A binder at this site on the DUF669 domain-containing protein faced a mixed chemical problem: pairing with the exposed backbone of a β-strand, covering nearby aromatic and aliphatic side chains, and accommodating the charged residues around them. All complexes described here were modeled, and every binding outcome was predicted from those models rather than measured.

Target sequence: MSEENYNWNKFDKAVDVDEIKKDIKDAEDNSGDYPEIPDDTYEVSVAQMELKESKKGDPMLSIRYKIESGEYKGSLIFYNGVMQPNSQYVGLQIHNNDEMLRSLGVFEDDEVEFNGFKDYADLIMDIAEEVSDNDEYHYELEQTTNKKNKDFKDLKILKLLD

Starting minibinder, 90 residues: GMKTLRVRVELVLHQVVNGKKEVFKSTLVFEIEVEDIEDLDETIEENEEKIEKIFEKDLDEFIEKYKDYEDYDPFSPNTMTLRVKIIEKV

Folding the sequences together gives this model.
Amino acid sequence: MSEENYNWNKFDKAVDVDEIKKDIKDAEDNSGDYPEIPDDTYEVSVAQMELKESKKGDPMLSIRYKIESGEYKGSLIFYNGVMQPNSQYVGLQIHNNDEMLRSLGVFEDDEVEFNGFKDYADLIMDIAEEVSDNDEYHYELEQTTNKKNKDFKDLKILKLLD
Amino acid sequence: GMKTLRVRVELVLHQVVNGKKEVFKSTLVFEIEVEDIEDLDETIEENEEKIEKIFEKDLDEFIEKYKDYEDYDPFSPNTMTLRVKIIEKV
């Protein structure tokens, strides 16, 4: 009874203990907490930009910003501006996306206009073709924490960089 | 000639899922051939574009697998951040 121990050795027969010890050390060396990218102003480029369908099936402006300098160089910041066609807020959602698109500096403000989602997709594609992976389109992007919900961030293009 | 450099990339995605901030993590490991590894930090910097091109597909797959955004504030766009870190090892 108490003199019979559970046979833990059965697990040792199928393992490489030295390799496991190496994996443990690797995990310890990389177990650090990776904090969220802090609120700040970043130099960014547009790595990818498209109109896509959200998980819930709504149109969404999706922009992948890439940080080009400083401590966080190479990291990504995502802008996802959903436009819910059946929501009473769709007008505000489109307005917010218009402001972001205008801030990219490809078109004049009055050339960024919602004329249906197909037309909007074509507009977004034209902008994306101009700015994506283009060194002439680097921006100063401000990230702030949303005052109404601390889990969300607000993004604003402050200027097109020369 | 050529030397082998083992590269480890940590992908860390912070996003809001169902009203809560979540963290998703993945580690990518691959090897590249380089001319010189006398100064590891310099070698990584000199080969940064080559390294980024190699993991680009894996990065896109990670984003598509774990990017699961929901709009919880109809007045503000939903945003999330992804941190990419290159960690050298031989």

Residues belong to the binder unless labeled as the target's. At the start, N78, M80 and L82 in the binder's third strand paired with the backbone of target N80, F78 and L76. The preceding loop reached target Y89 and L92, the helix faced target F78 and several basic residues, and the first two strands met target Y34 and E36. Each mutant was made from and compared with the parent, the best design at that point.

## Mutant 1: V16R, L82Y

V16 in the first strand rested against target D151 and F152, while L82 covered target L76 and F78. With both replaced, predicted binding was far weaker. R16 formed a salt bridge with target E36, and K21 lost its own. Y82 only grazed target G74 and no longer paired with target L76, suggesting that the larger ring fitted poorly along the strand, although R16 may have contributed.

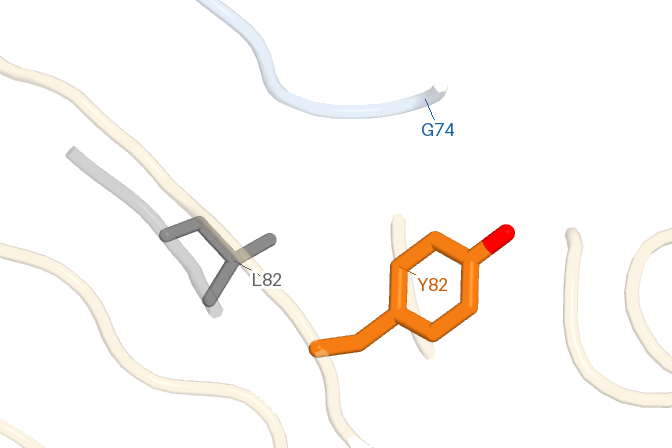
L82Y near target G74, with the parent overlaid on the new pose (old side chain gray, new orange, target blue). Each close-up shows one of several predicted models, with close polar atoms joined by dashes; the description keeps to bonds found in a majority of the models.

## Mutant 2: E10W, P77Y, T81F

Aromatic residues replaced first-strand E10, loop P77 and third-strand T81, which had touched target Y34, Y79 and I37/I77, respectively. The combination was predicted to be strongly deleterious. No reliable pose emerged, so crowding by the added rings was only a possible explanation.

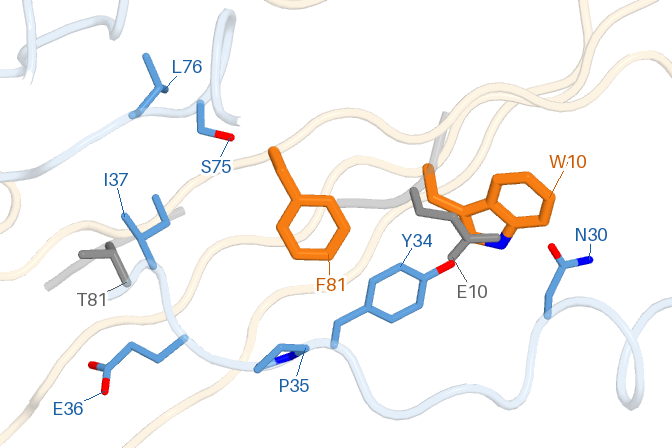
T81F and E10W overlaid on the parent's pose, near target Y34, I37 and L76.

## Mutant 3: E10I, I63Y

E10 had lain against target Y34, and I63 in the helix against target F78. Predicted affinity was much lower after these mutations. The binder could not be placed with confidence, leaving no contacts from which to separate their effects.

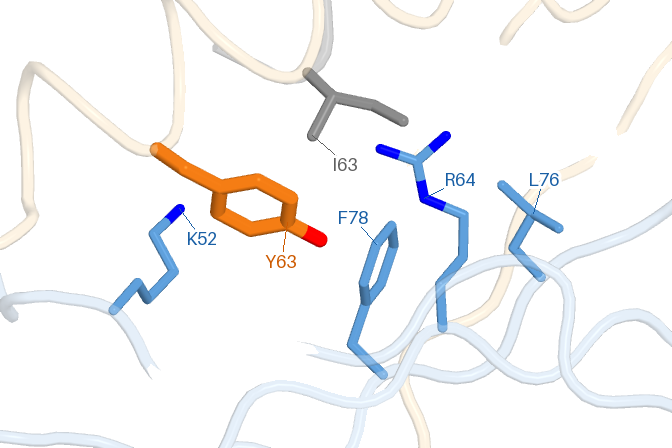
I63Y superimposed on the parent's pose, beside target R64, L76 and F78.

## Mutant 4: P74Y, F75L, M80F

In the loop, P74 had touched target Y89 and F75 had touched target Y89 and L92; M80 had covered target F78. Changing all three was computed to be highly unfavorable, and the binding geometry became uncertain. Lost proline rigidity, a smaller side chain at 75 and extra bulk at 80 were all plausible causes.

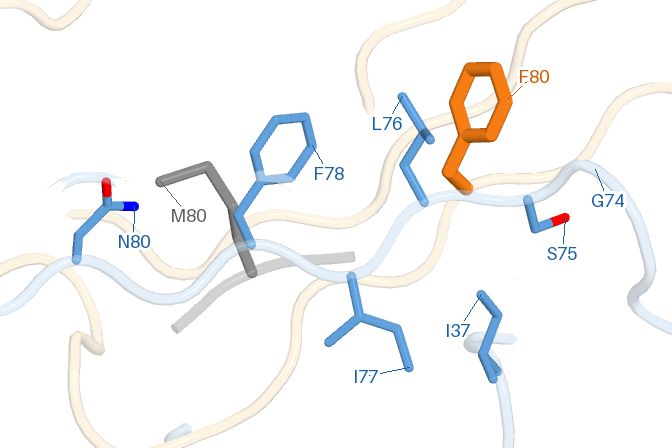
M80F overlaid on the parent's pose, alongside target L76, F78 and N80.

## Mutant 5: E48Q, E52S, I63F

These helix mutations removed the acids paired with target K73 and K66 and replaced the isoleucine on target F78 with a ring. They were predicted to be very harmful. Again there was no dependable pose. Both mutants with an aromatic residue at 63 behaved this way, hinting at limited room, though the lost charges could also have mattered here.

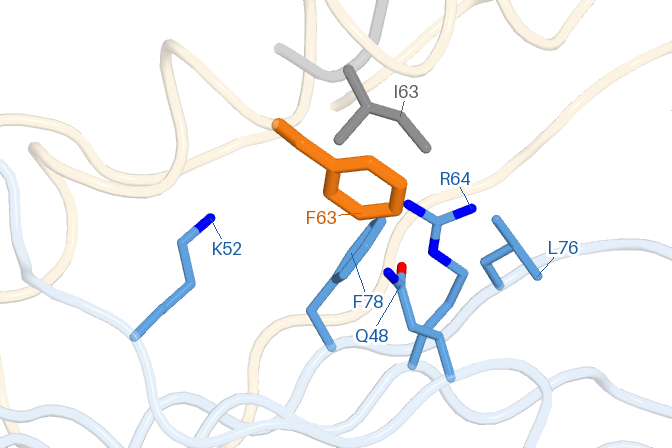
I63F superimposed on the parent's pose, near target K52, R64 and F78.

## Mutant 6: F24K, Y66H, M80A

Neither second-strand F24 nor helix residue Y66 had a persistent target contact, whereas M80 met target F78 through both backbone and side chain. Predicted binding was stronger, and this mutant became the parent. A80 kept both interactions. E48 and V84 gained packing against target K73 and G74, respectively, while the salt bridge from E64 to target K52 and the packing of L82 against target L76 disappeared. Alanine may have let the paired strands settle together more easily, but its effect was not isolated.

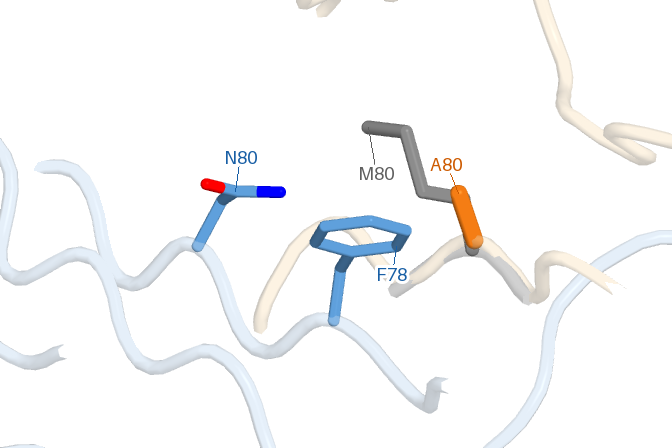
M80A beside target F78 and N80.

## Mutant 7: L59F, F75P

L59 in the helix had contacted target L76, and F75 had sat against target Y89 and L92. The mutant's predicted affinity was far lower. F59 still reached target L76, but P75 left both helical partners and merely brushed target N96. Loss of this hydrophobic contact seemed the likelier cause.

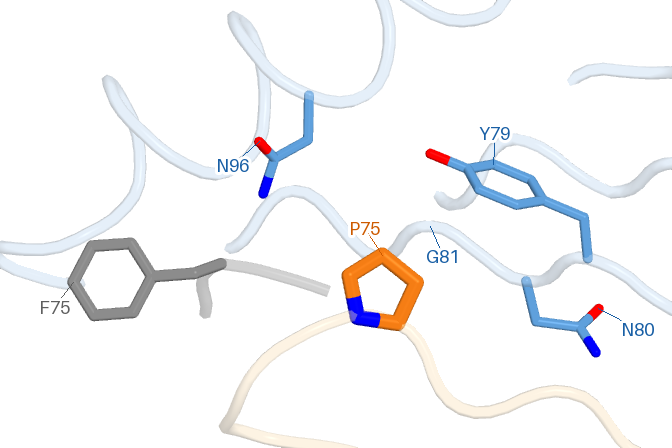
F75P near target Y79 and N96, with the parent overlaid on the new pose.

## Mutant 8: Y72W, T79Y

Loop residue Y72 had touched target F152, and third-strand T79 had touched target L155. Enlarging both was predicted to be roughly neutral, so the parent was retained. W72 stayed on target F152, Y79 shifted to that same ring, and K21 gained a salt bridge with target D151. The new contacts may simply have offset the one given up.

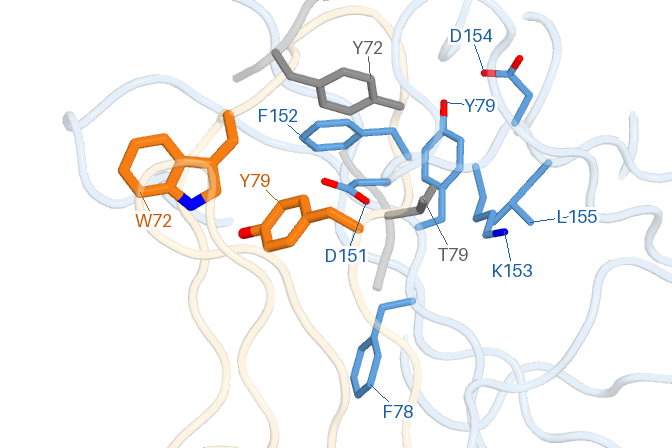
T79Y and Y72W near target F152, K153 and L155.

## Mutant 9: V12D, A80L

V12 in the first strand had rested on target Y34, and A80 had paired with target F78. These mutations were computed to be unfavorable. D12 kept its packing and added a hydrogen bond to the backbone of target Y34. L80, however, now paired with target L76, and several contacts changed elsewhere. This suggested that a larger residue at 80 shifted the strand register, although placing a charge at 12 may also have been costly.

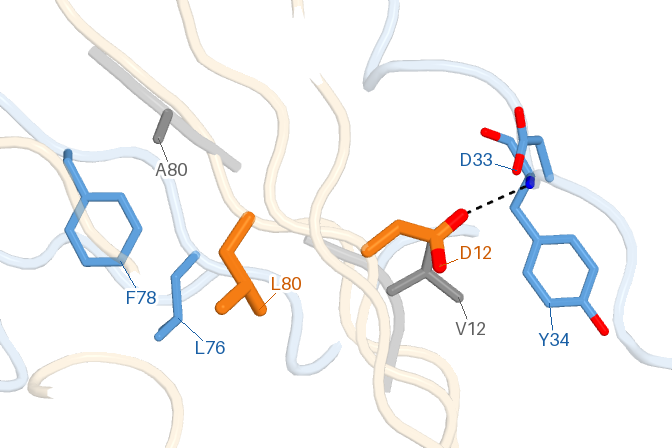
A80L and V12D near target Y34, L76 and F78, with the parent overlaid on the new pose.

## Mutant 10: N78G, R83E

In the third strand, N78 had paired with target N80, and R83 had lain against target Y34 and Y72. The two mutations were predicted to be beneficial, and both were carried into the new parent. G78 preserved the backbone pairing, so the asparagine side chain appeared dispensable. E83 contacted target I37 and Y72, while H14 and V23 gained packing against target Y34 and E10 lost it. Removing the long arginine may have let the binder close around that tyrosine, but neither mutation was tested alone.

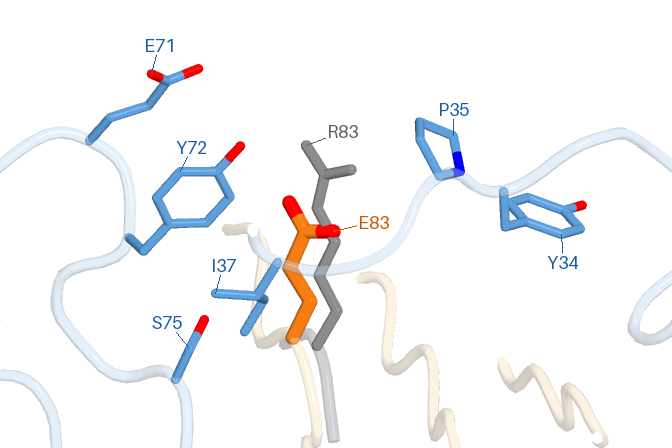
R83E among target Y34, I37 and Y72.

## Mutant 11: I54E, K67F, Y72S

Loop residue K67 had leaned on target F78; helix residue I54 and, in this parent, Y72 had no lasting target contacts. Weaker binding was predicted for the mutant. F67 touched target F78 and N80, while E54 and S72 remained unengaged. The contacts did not explain the decline.

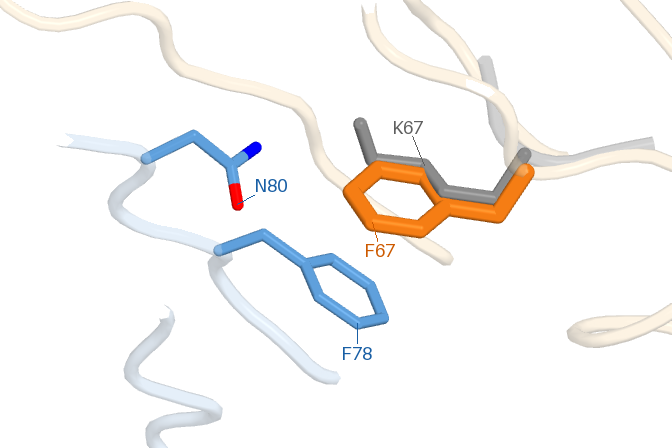
K67F beside target F78 and N80.

## Mutant 12: D36S, E42K, K67F

The lysine on target F78 was again replaced, now together with loop D36 and helix E42, neither of which consistently touched the target. This set was predicted to be harmful. F67 contacted target F78 and N80 and added a backbone hydrogen bond to target K55. Two declines with different accompanying mutations cast suspicion on K67F, despite its additional contacts.

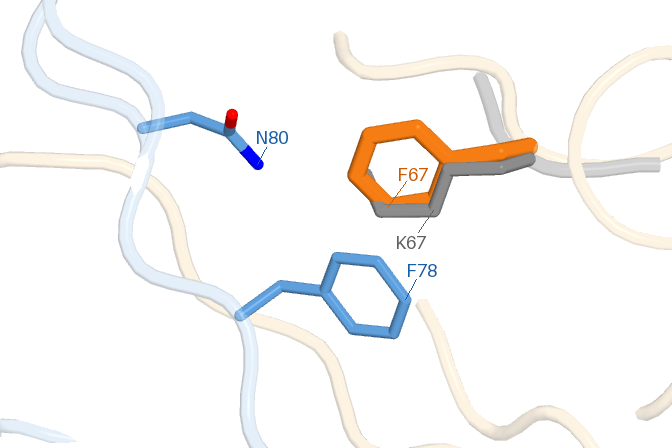
K67F with target F78 and N80.

## Mutant 13: T79I, E83V, V84L

Along the third strand, T79 had touched target K153 and L155, E83 target I37 and Y72, and V84 target G74 and S75. Predicted affinity was lower with the more hydrophobic replacements. I79 additionally reached target Y79 and V83 kept the same partners, but L84 retained only its backbone hydrogen bond to target S75. L82 also lost packing against target L76, so a poorer fit at the strand's end may have outweighed the gains.

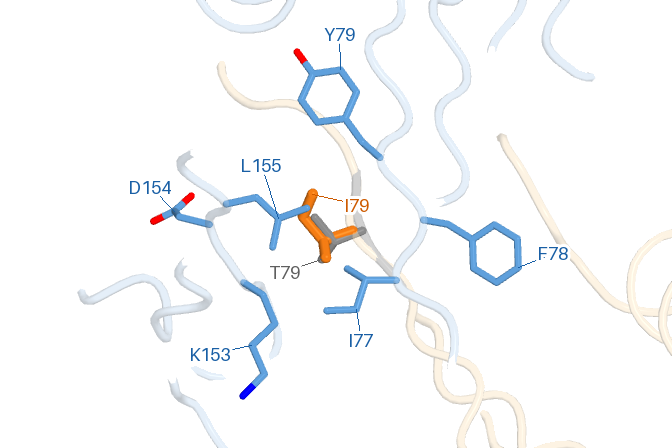
T79I among target Y79, K153 and L155.

## Mutant 14: S26Y, G78H, L82K

Second-strand S26 had only skimmed target K25 and D29. G78 had paired with target N80, and L82 had covered target L76 and F78. The mutations were predicted to be severely deleterious. Y26 made no stable contact, H78 reached target F152, and backbone pairing at 78 and 82 survived, but A80 lost packing against target F78. K82 placed a charged residue against target L76 and F78, a likely desolvation cost, though the other mutations could have shared responsibility.

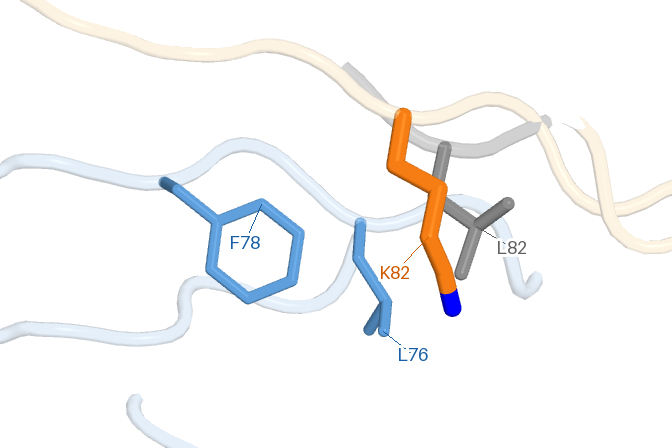
L82K against target L76 and F78.

## Mutant 15: E52D, Y72I, F75L

E52 had formed a salt bridge with target K66, F75 had covered target Y89 and L92, and Y72 had no regular partner. Predicted binding was weaker. D52 scarcely reached target K66, and I72 remained unengaged. L75 kept the packing but lost a backbone hydrogen bond to target N96, and the salt bridge from D68 to target K55 also vanished. The shorter acid and smaller hydrophobic residue probably lacked the reach of the originals.

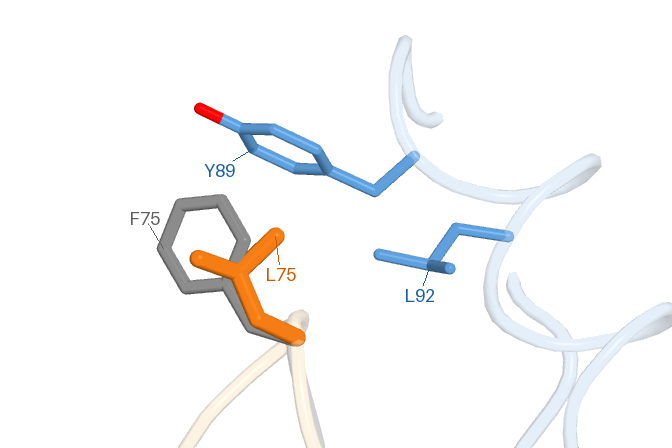
F75L beside target Y89 and L92.

## Mutant 16: T27F, D71G

T27 in the second strand had made a backbone hydrogen bond to target K25, while loop residue D71 had no persistent contact. The pair was computed to be unfavorable. Neither new residue engaged the target. The lost hydrogen bond or a more flexible loop could have accounted for the result.

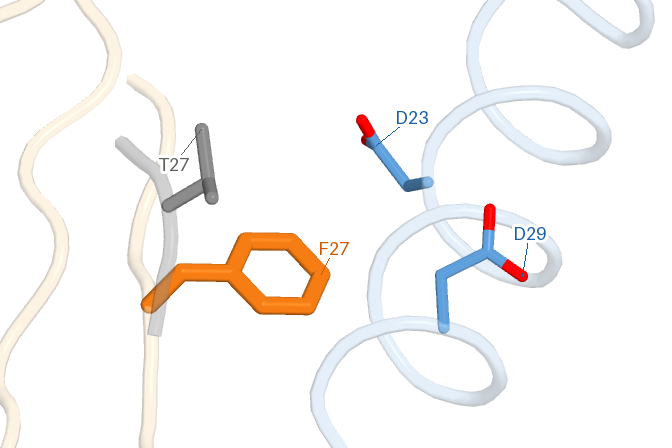
T27F near target D23 and D29.

## Mutant 17: D68Y, D71W

Aromatic residues replaced two loop aspartates: D68, which had formed a salt bridge with target K55, and the unengaged D71. Predicted affinity was lower. Y68 only grazed target N80, and W71 found no steady partner, so the mutant apparently gave up a charge pair without gaining useful packing.

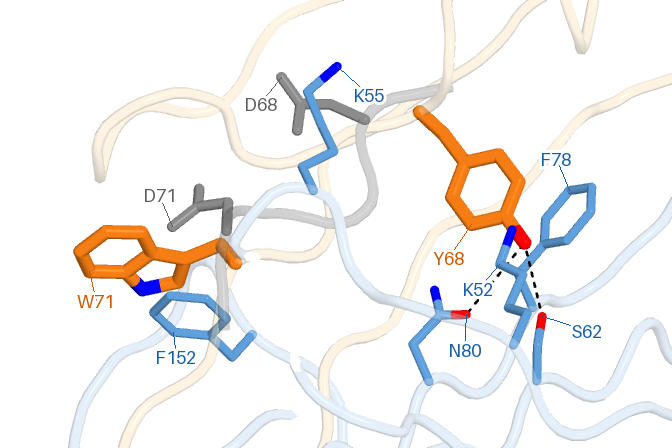
D71W and D68Y near target K55, N80 and F152.

## The final design and what the predictions favored

Mutant 10 was the best design overall. It carried F24K, Y66H, N78G, M80A and R83E, had a confidently modeled interface, and was predicted to bind far more strongly than the starting design.

Final sequence: GMKTLRVRVELVLHQVVNGKKEVKKSTLVFEIEVEDIEDLDETIEENEEKIEKIFEKDLDEFIEKHKDYEDYDPFSPGTATLEVKIIEKV

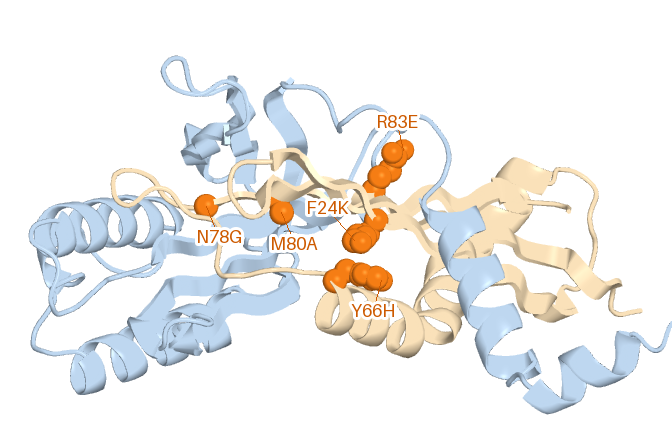
The final complex, with the target pale blue, the binder pale orange and side chains that differ from the start as orange spheres.

The predictions favored an interface built on backbone pairing with target N80, F78 and L76, using small residues at binder positions 78 and 80 and leucine at 82. Hydrophobic contacts surrounded this core: I63 on target F78, F75 on target Y89 and L92, and V12, H14 and V23 around target Y34. Glutamate at 83 suited the site beside target I37 and Y72. The acids E48, E52, D60 and D68 matched target K73, K66, R64 and K55, respectively.

The predictions argued against bulky residues at 78 or 80, aromatic rings at 63 or 67, tyrosine or lysine at 82, leucine or proline at 75, and shortening or removing the paired acids. Because mutations always came in groups, these preferences remained inferences. Overall, the models favored preserving the strand register and complementary charges over adding hydrophobic bulk.